Biochemist: The target is ribosome maturation factor RimM from a Xanthomonadales bacterium.

Target sequence: MSESSATADTRWVALGRLGKTHGLAGWMWIRSDCDPADAIFQYQPLRARQGKQCMDVIWEQSQIHAKGMIAKISGIDSPEQAKLWTSAVLEIPRDALPDAGEDSWYWADLQGLRVIGVDGFDFGKIDHLFDTGGGTIMAVRRGGKERLVPFILDQVVKQVNIAEGLITVDWDPDF

Starting minibinder: GKMTEEEMEKEKKKFEERLEKAGIDEEEYERIKREFFIAIMEFLGQLPKEEMKEEMKKLREFIKELRRRLKELRKRQ

Predicted complex (target, then binder):
């Protein structure tokens, strides 16, 4: 017996995508957005979604190569079966993700938050985040203007309040 | 690659020179700021936490002085 839930806690987070078939036994290439990339094999419950179709993903086996990762999904035993799921999005419920830890946040939880300066300046909302190899930058937009704000705790980011939808920063808006 | 302190000082000087040459070209100004910002983040991200705090303090002072100088340039016009 199950019921459909419409609570705020049923949000799904994309962790990657299923790629092309590999071989004759139903193996598929895996594109992972996780860090490290193979962490995608540890998260449950995981589903593949393609349009309105979904299936639960239970990993039977995986192999990690220099060129990428392949994996075998339980119940997908032929290239014909696997082909139906190429490009499907691999997703997990947000509340099934491990706790990010103290002073850590998933990018999915930061996107869309409003950024306010310590002096009250409204930078706008986080449109996206990106990594420069040395750190994370928030691309914050208000109207047609984009401002880059570094995500550096204490030095720039003073408070992150997910519940209020707010981030407070000590940053020069004219930088 | 890891950026050295000497390379970071070169980036600061390059940034100053490019901003002065950009004048009132808003699009060029924003592009130069973005490129510098990415470079500085690579430097800061490689530092231990306490060194990052000190370099961030220096960066804030650098930006404040640069903004003061740019204001003076605008007054000439």
């Amino acid at each position: 017996m199950s019921e459909s839930s419409a609570t705020a806690d049923t949000r799904w987070v994309a962790l990657g995508r299923l790629g092309k078939t590999h071989g004759l036994a139903g193996w598929m290439w895996i594109r992972s957005d996780c860090d490290p990339a193979d962490a995608i094999f540890q998260y449950q419950p995981l589903r593949a979604r393609q349009g309105k179709q979904c299936m639960d993903v239970i990993w039977e086996q995986s192999q990690i190569h220099a060129k990428g990762m392949i994996a075998k999904i339980s119940g997908i035993d032929s290239p014909e079966q696997a082909k139906l799921w190429t490009s499907a999005v691999l997703e997990i419920p947000r509340d099934a993700l491990p706790d990010a830890g103290e002073d850590s946040w998933y990018w999915a939880d930061l996107q869309g938050l409003r950024v306010i300066g310590v002096d009250g300046f409204d930078f706008g909302k986080i449109d996206h985040l990106f990594d420069t190899g040395g750190g994370t930058i928030m691309a914050v937009r208000r109207g047609g203007k984009e401002r880059l704000v570094p995500f550096i705790l204490d030095q720039v980011v003073k408070q992150v309040n997910i519940a209020e939808g707010l981030i407070t920063v000590d940053w020069d808006p004219d930088f | 690659g890891k950026m050295t302190e000497e390379e970071m000082e070169k980036e600061k000087k390059k940034f100053e020179e490019r901003l002065e040459k950009a004048g009132i070209d808003e699009e060029e100004y924003e592009r130069i700021k973005r490129e510098f910002f990415i470079a500085i983040m690579e430097f800061l991200g490689q530092l231990p936490k306490e060194e990052m705090k000190e370099e961030m303090k220096k960066l804030r002072e650098f930006i404040k002085e640069l903004r003061r100088r740019l204001k003076e340039l605008r007054k000439r016009q």

Structural biologist: All the structures and binding effects we discuss are computed predictions, not measurements.

Biochemist: What does Glu42→Arg/Ile63→His do to the binder?

Structural biologist: It is predicted to strengthen binding, and becomes the template. On binder helix 2, Glu42 rests against the target's Thr132, whereas Arg42 hydrogen-bonds to that residue's backbone. On helix 3, His63 keeps isoleucine's contact with target Phe175 and adds Asp172, a plausible partner for a polar ring. Either edit could be responsible.

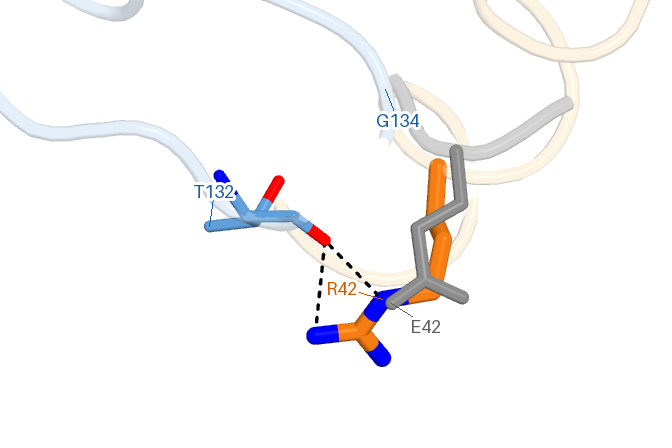
Glu42→Arg beside Thr132 and Gly134, with the old side chain gray, the new one orange and target residues blue. These views use one predicted model apiece and draw its polar contacts as dashes; the text counts only contacts that most of the models share.

Biochemist: And Arg42→Tyr at the same spot?

Structural biologist: A predicted gain, so Tyr42 enters the template. The hydrogen bond goes, but the ring lies against target Gly133, and binder Met41 now touches target Trp171. Glycine leaves the loop backbone exposed, which may suit a flat ring.

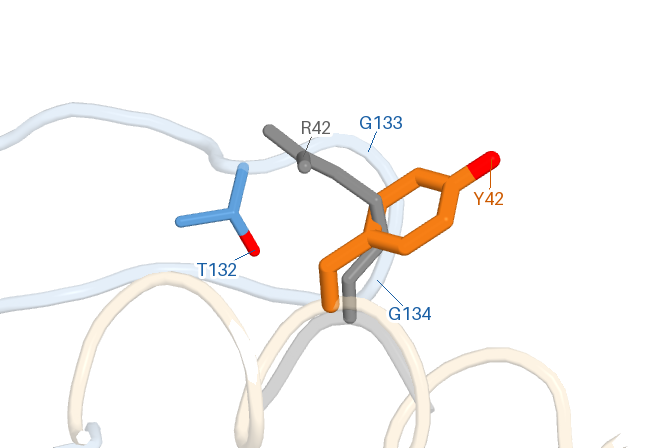
Arg42→Tyr with target Thr132, Gly133 and Gly134.

Biochemist: What about Phe37→Leu on helix 2?

Structural biologist: Predicted binding is about the same, and the template stays. Phe37 fills a hydrophobic patch formed by the target's Ile137, Leu148, Val149, Pro150, Trp171 and Phe175. The smaller leucine reaches only Leu148, Trp171 and Phe175, but new contacts elsewhere, including binder Ile38 with target Phe130, may compensate.

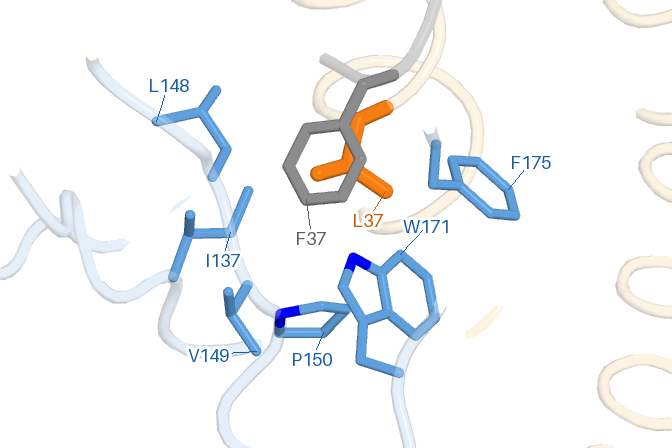
Phe37→Leu among target Ile137, Leu148, Val149, Pro150, Trp171 and Phe175.

Biochemist: How does Arg34→Lys/Phe36→Gln fare?

Structural biologist: It brings a large predicted loss. Lys34 keeps arginine's salt bridge to target Glu146 and its contact with Leu148, while Gln36 gives up only a glancing touch on target Phe175. Binder Arg67 also loses its salt bridge to target Asp174, but the contacts hardly explain so steep a drop.

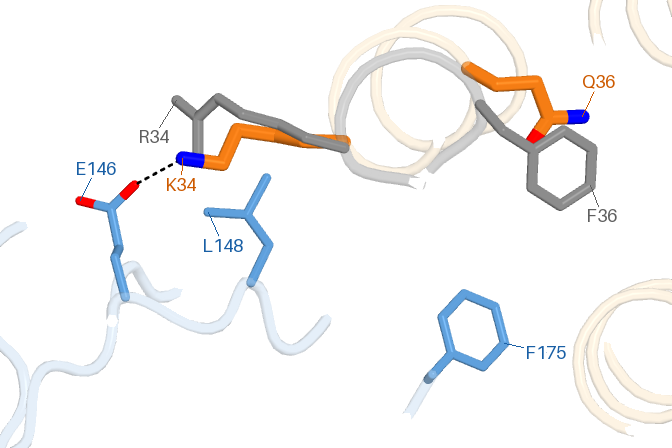
Arg34→Lys/Phe36→Gln with target Glu146, Leu148 and Phe175.

Biochemist: Take Tyr42→Ser/Lys58→Arg.

Structural biologist: That pair is predicted to weaken binding. Serine only grazes target Thr132 and Gly134, where tyrosine covers Gly133. Binder position 58, on helix 3, has no lasting target contact with either side chain, so losing the ring is the likelier cause.

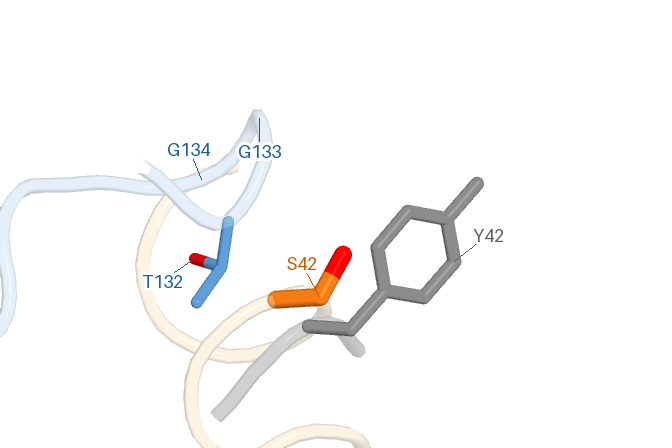
Tyr42→Ser with target Thr132, Gly133 and Gly134.

Biochemist: What happens with Phe36→Tyr?

Structural biologist: Predicted binding hardly moves, so phenylalanine stays. It only brushes target Phe175, and tyrosine makes no stable contact. This edge of helix 2 seems to tolerate the extra hydroxyl.

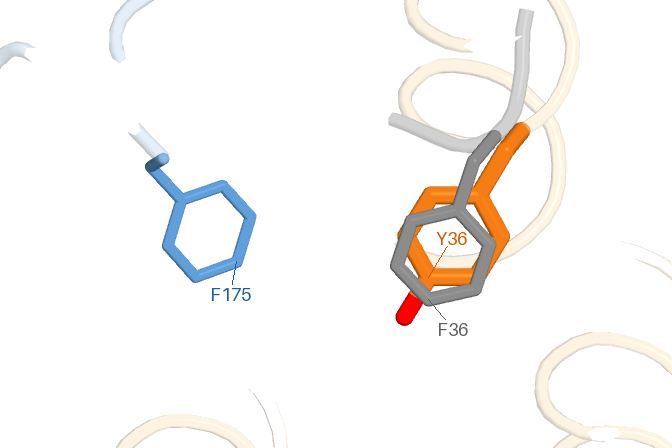
Phe36→Tyr near target Phe175.

Biochemist: And Arg34→Phe/Met56→Leu?

Structural biologist: The result is a predicted loss. Phe34 still meets target Leu148 but has no charge to pair with Glu146. On helix 3, Leu56 sits against target Gln155 just as methionine does. The missing salt bridge is my suspect, though this mutant doesn't isolate it.

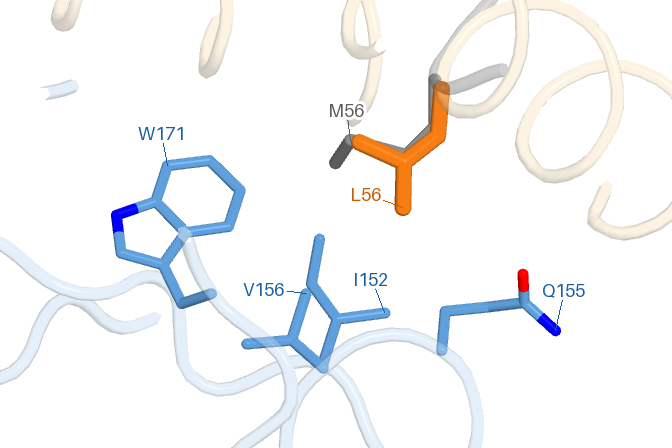
Met56→Leu with target Ile152, Gln155, Val156 and Trp171.

Biochemist: What of Phe36→Tyr/Leu59→Phe?

Structural biologist: Binding is predicted to weaken. Tyr36 again stays clear of the target and is neutral alone, which points to position 59 on helix 3. Leucine there touches target Phe175, and phenylalanine reaches Trp171 too. However, binder Met41 loses Trp171 and binder Phe37 loses target Val149, so the bulkier ring may crowd its neighbours.

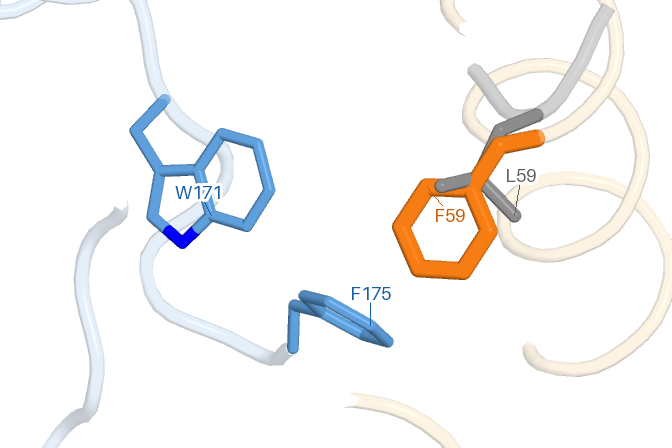
Leu59→Phe with target Trp171 and Phe175.

Biochemist: How about Arg60→Phe, next along that helix?

Structural biologist: The prediction is a loss. Arg60 hydrogen-bonds to the backbones of target Gln155 and Asp170 and forms a salt bridge with Asp170. Phenylalanine can do neither, and leaning on target Trp171 apparently doesn't make up for that.

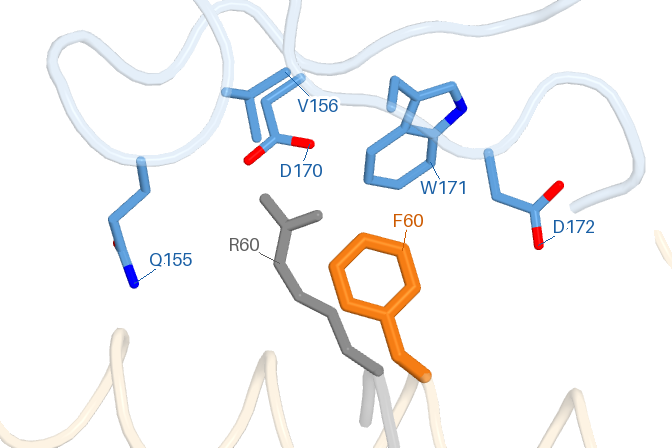
Arg60→Phe with target Gln155, Val156, Asp170, Trp171 and Asp172.

Biochemist: And Lys53→Tyr, also on helix 3?

Structural biologist: This edit is predicted to weaken binding. Both side chains lie against target Gln155, so the contacts don't show why. Lysine's charge may be useful near target Asp154, but that is conjecture.

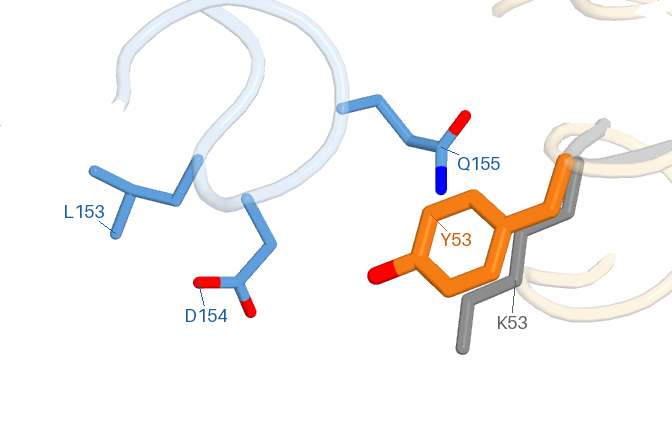
Lys53→Tyr with target Leu153, Asp154 and Gln155.

Biochemist: What comes of Phe37→Leu/Gln46→Gly?

Structural biologist: No appreciable predicted change, and the template stands. Leu37 holds much of the hydrophobic patch but misses target Val149 and Phe175, while binder Phe36 and Ile40 move onto Phe175. Gln46, on helix 2, only skims target Gly133 and Gly134 here, so glycine presumably sacrifices little.

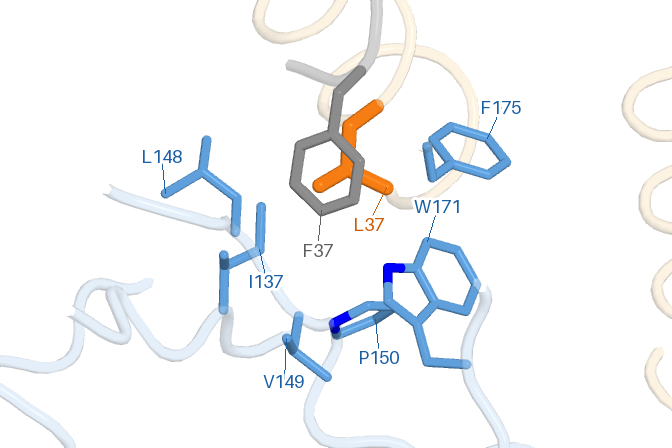
Phe37→Leu with target Ile137, Leu148, Val149, Pro150, Trp171 and Phe175.

Biochemist: Consider His63→Gln/Arg69→Leu.

Structural biologist: Together they give a predicted loss. In this comparison His63 hydrogen-bonds to target Asp172 and touches Phe175, whereas glutamine retains only Phe175. Position 69, on helix 3, is off the interface either way. The lost Asp172 interaction may matter, though I can't separate the edits.

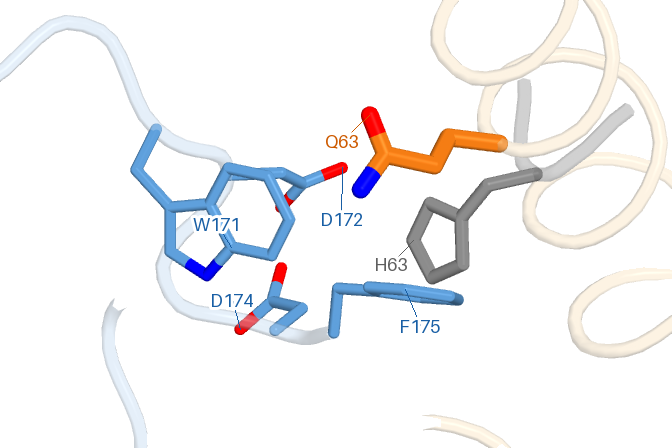
His63→Gln with target Trp171, Asp172, Asp174 and Phe175.

Biochemist: What does Arg34→Ile/Met52→Lys do?

Structural biologist: It is predicted to weaken binding greatly. Ile34 forfeits the salt bridge to target Glu146 and scarcely reaches Leu148. On helix 3, Met52 nestles against target Ile152, which the charged lysine barely meets. Both edits look poorly matched to their partners.

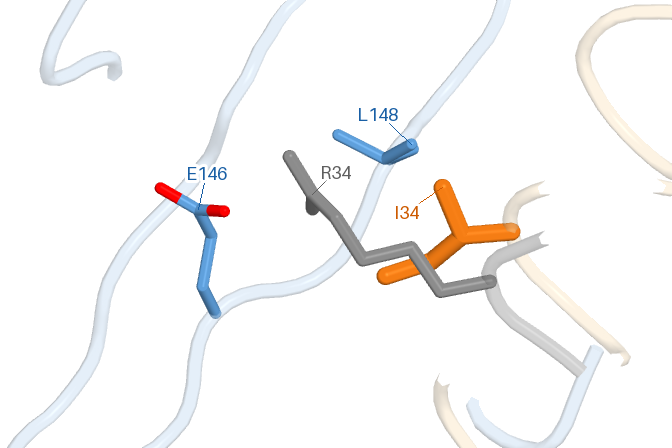
Arg34→Ile with target Glu146 and Leu148.

Biochemist: And Met56→Leu/Lys64→Arg?

Structural biologist: This is a predicted gain, and both edits join the template. The contacts don't account for it: Leu56 meets target Gln155 as methionine does, and position 64 on helix 3 makes no persistent contact before or after. The result does add to the suspicion that Phe34 causes the loss in the earlier Leu56 mutant.

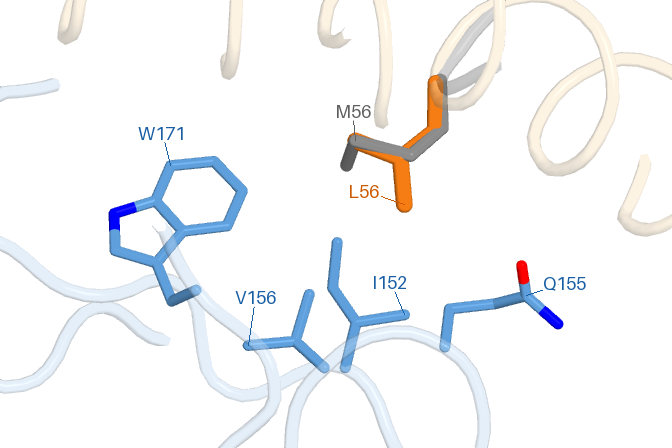
Met56→Leu beside target Ile152, Gln155, Val156 and Trp171.

Biochemist: How does Lys2→Tyr/Met52→His turn out?

Structural biologist: Predicted binding falls sharply. Position 2, on helix 1, stays away from the target, but His52 abandons methionine's contact with target Ile152. Binder Leu59 also loses target Phe175, and binder Gln46 loses a hydrogen bond to the target's Gly133 backbone. A flexible, nonpolar side chain probably fits position 52 better.

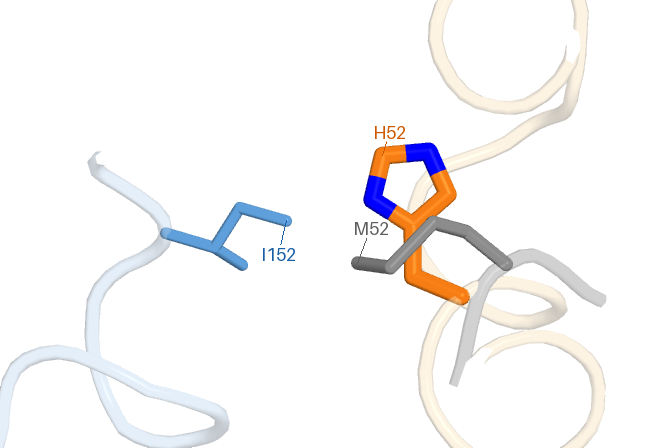
Met52→His near target Ile152.

Biochemist: What about Tyr42→Arg/Lys53→Arg?

Structural biologist: That mutant shows a large predicted loss. Arg42 leaves target Gly133 and just skirts Thr132 and Gly134, without its earlier hydrogen bond, and binder Gln46 again loses its bond to Gly133. Arg53 keeps lysine's contact with target Gln155. This fits the earlier preference for Tyr42, although Arg53 may contribute.

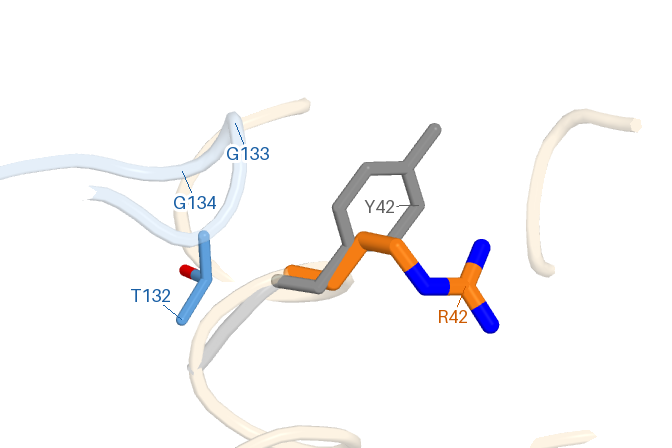
Tyr42→Arg with target Thr132, Gly133 and Gly134.

Biochemist: Which design is best overall?

Structural biologist: The template carrying Glu42→Tyr/Met56→Leu/Ile63→His/Lys64→Arg. It is predicted to bind far more strongly than the starting design, with a confidently modelled interface.

Final sequence: GKMTEEEMEKEKKKFEERLEKAGIDEEEYERIKREFFIAIMYFLGQLPKEEMKEELKKLREFHRELRRRLKELRKRQ

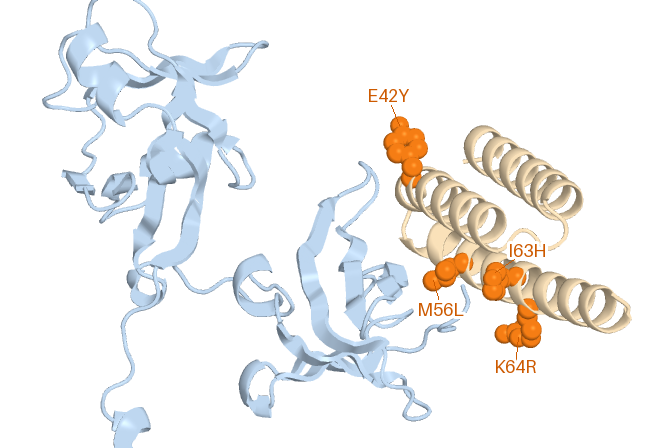
The final complex, with the target pale blue, the binder pale orange and side chains that differ from the start as orange spheres.

Biochemist: So what does this target want from a binder?

Structural biologist: The predictions favor a hydrophobic centre on helices 2 and 3, ringed by polar contacts. Binder Phe37, Met41 and Leu59 cover the target patch around Leu148, Pro150, Trp171 and Phe175, with leucine tolerated at 37. Met52 supplies a nonpolar partner for target Ile152, and Tyr42 a flat ring for target Gly133.

Around that centre, they favor binder Arg34 against target Glu146, Arg60 against Asp170 and nearby backbone, His63 beside Asp172, and Arg67 against Asp172 and Asp174. Binder Lys53 and Leu56 flank target Gln155, though Leu56's predicted benefit is seen only together with Arg64.

The clearest things to avoid are phenylalanine at 60, tyrosine at 53 and giving up Tyr42. On the less certain evidence of paired edits, the predictions also disfavor replacing Arg34, even with lysine, placing polar residues at 52, enlarging Leu59 to phenylalanine and swapping His63 for glutamine.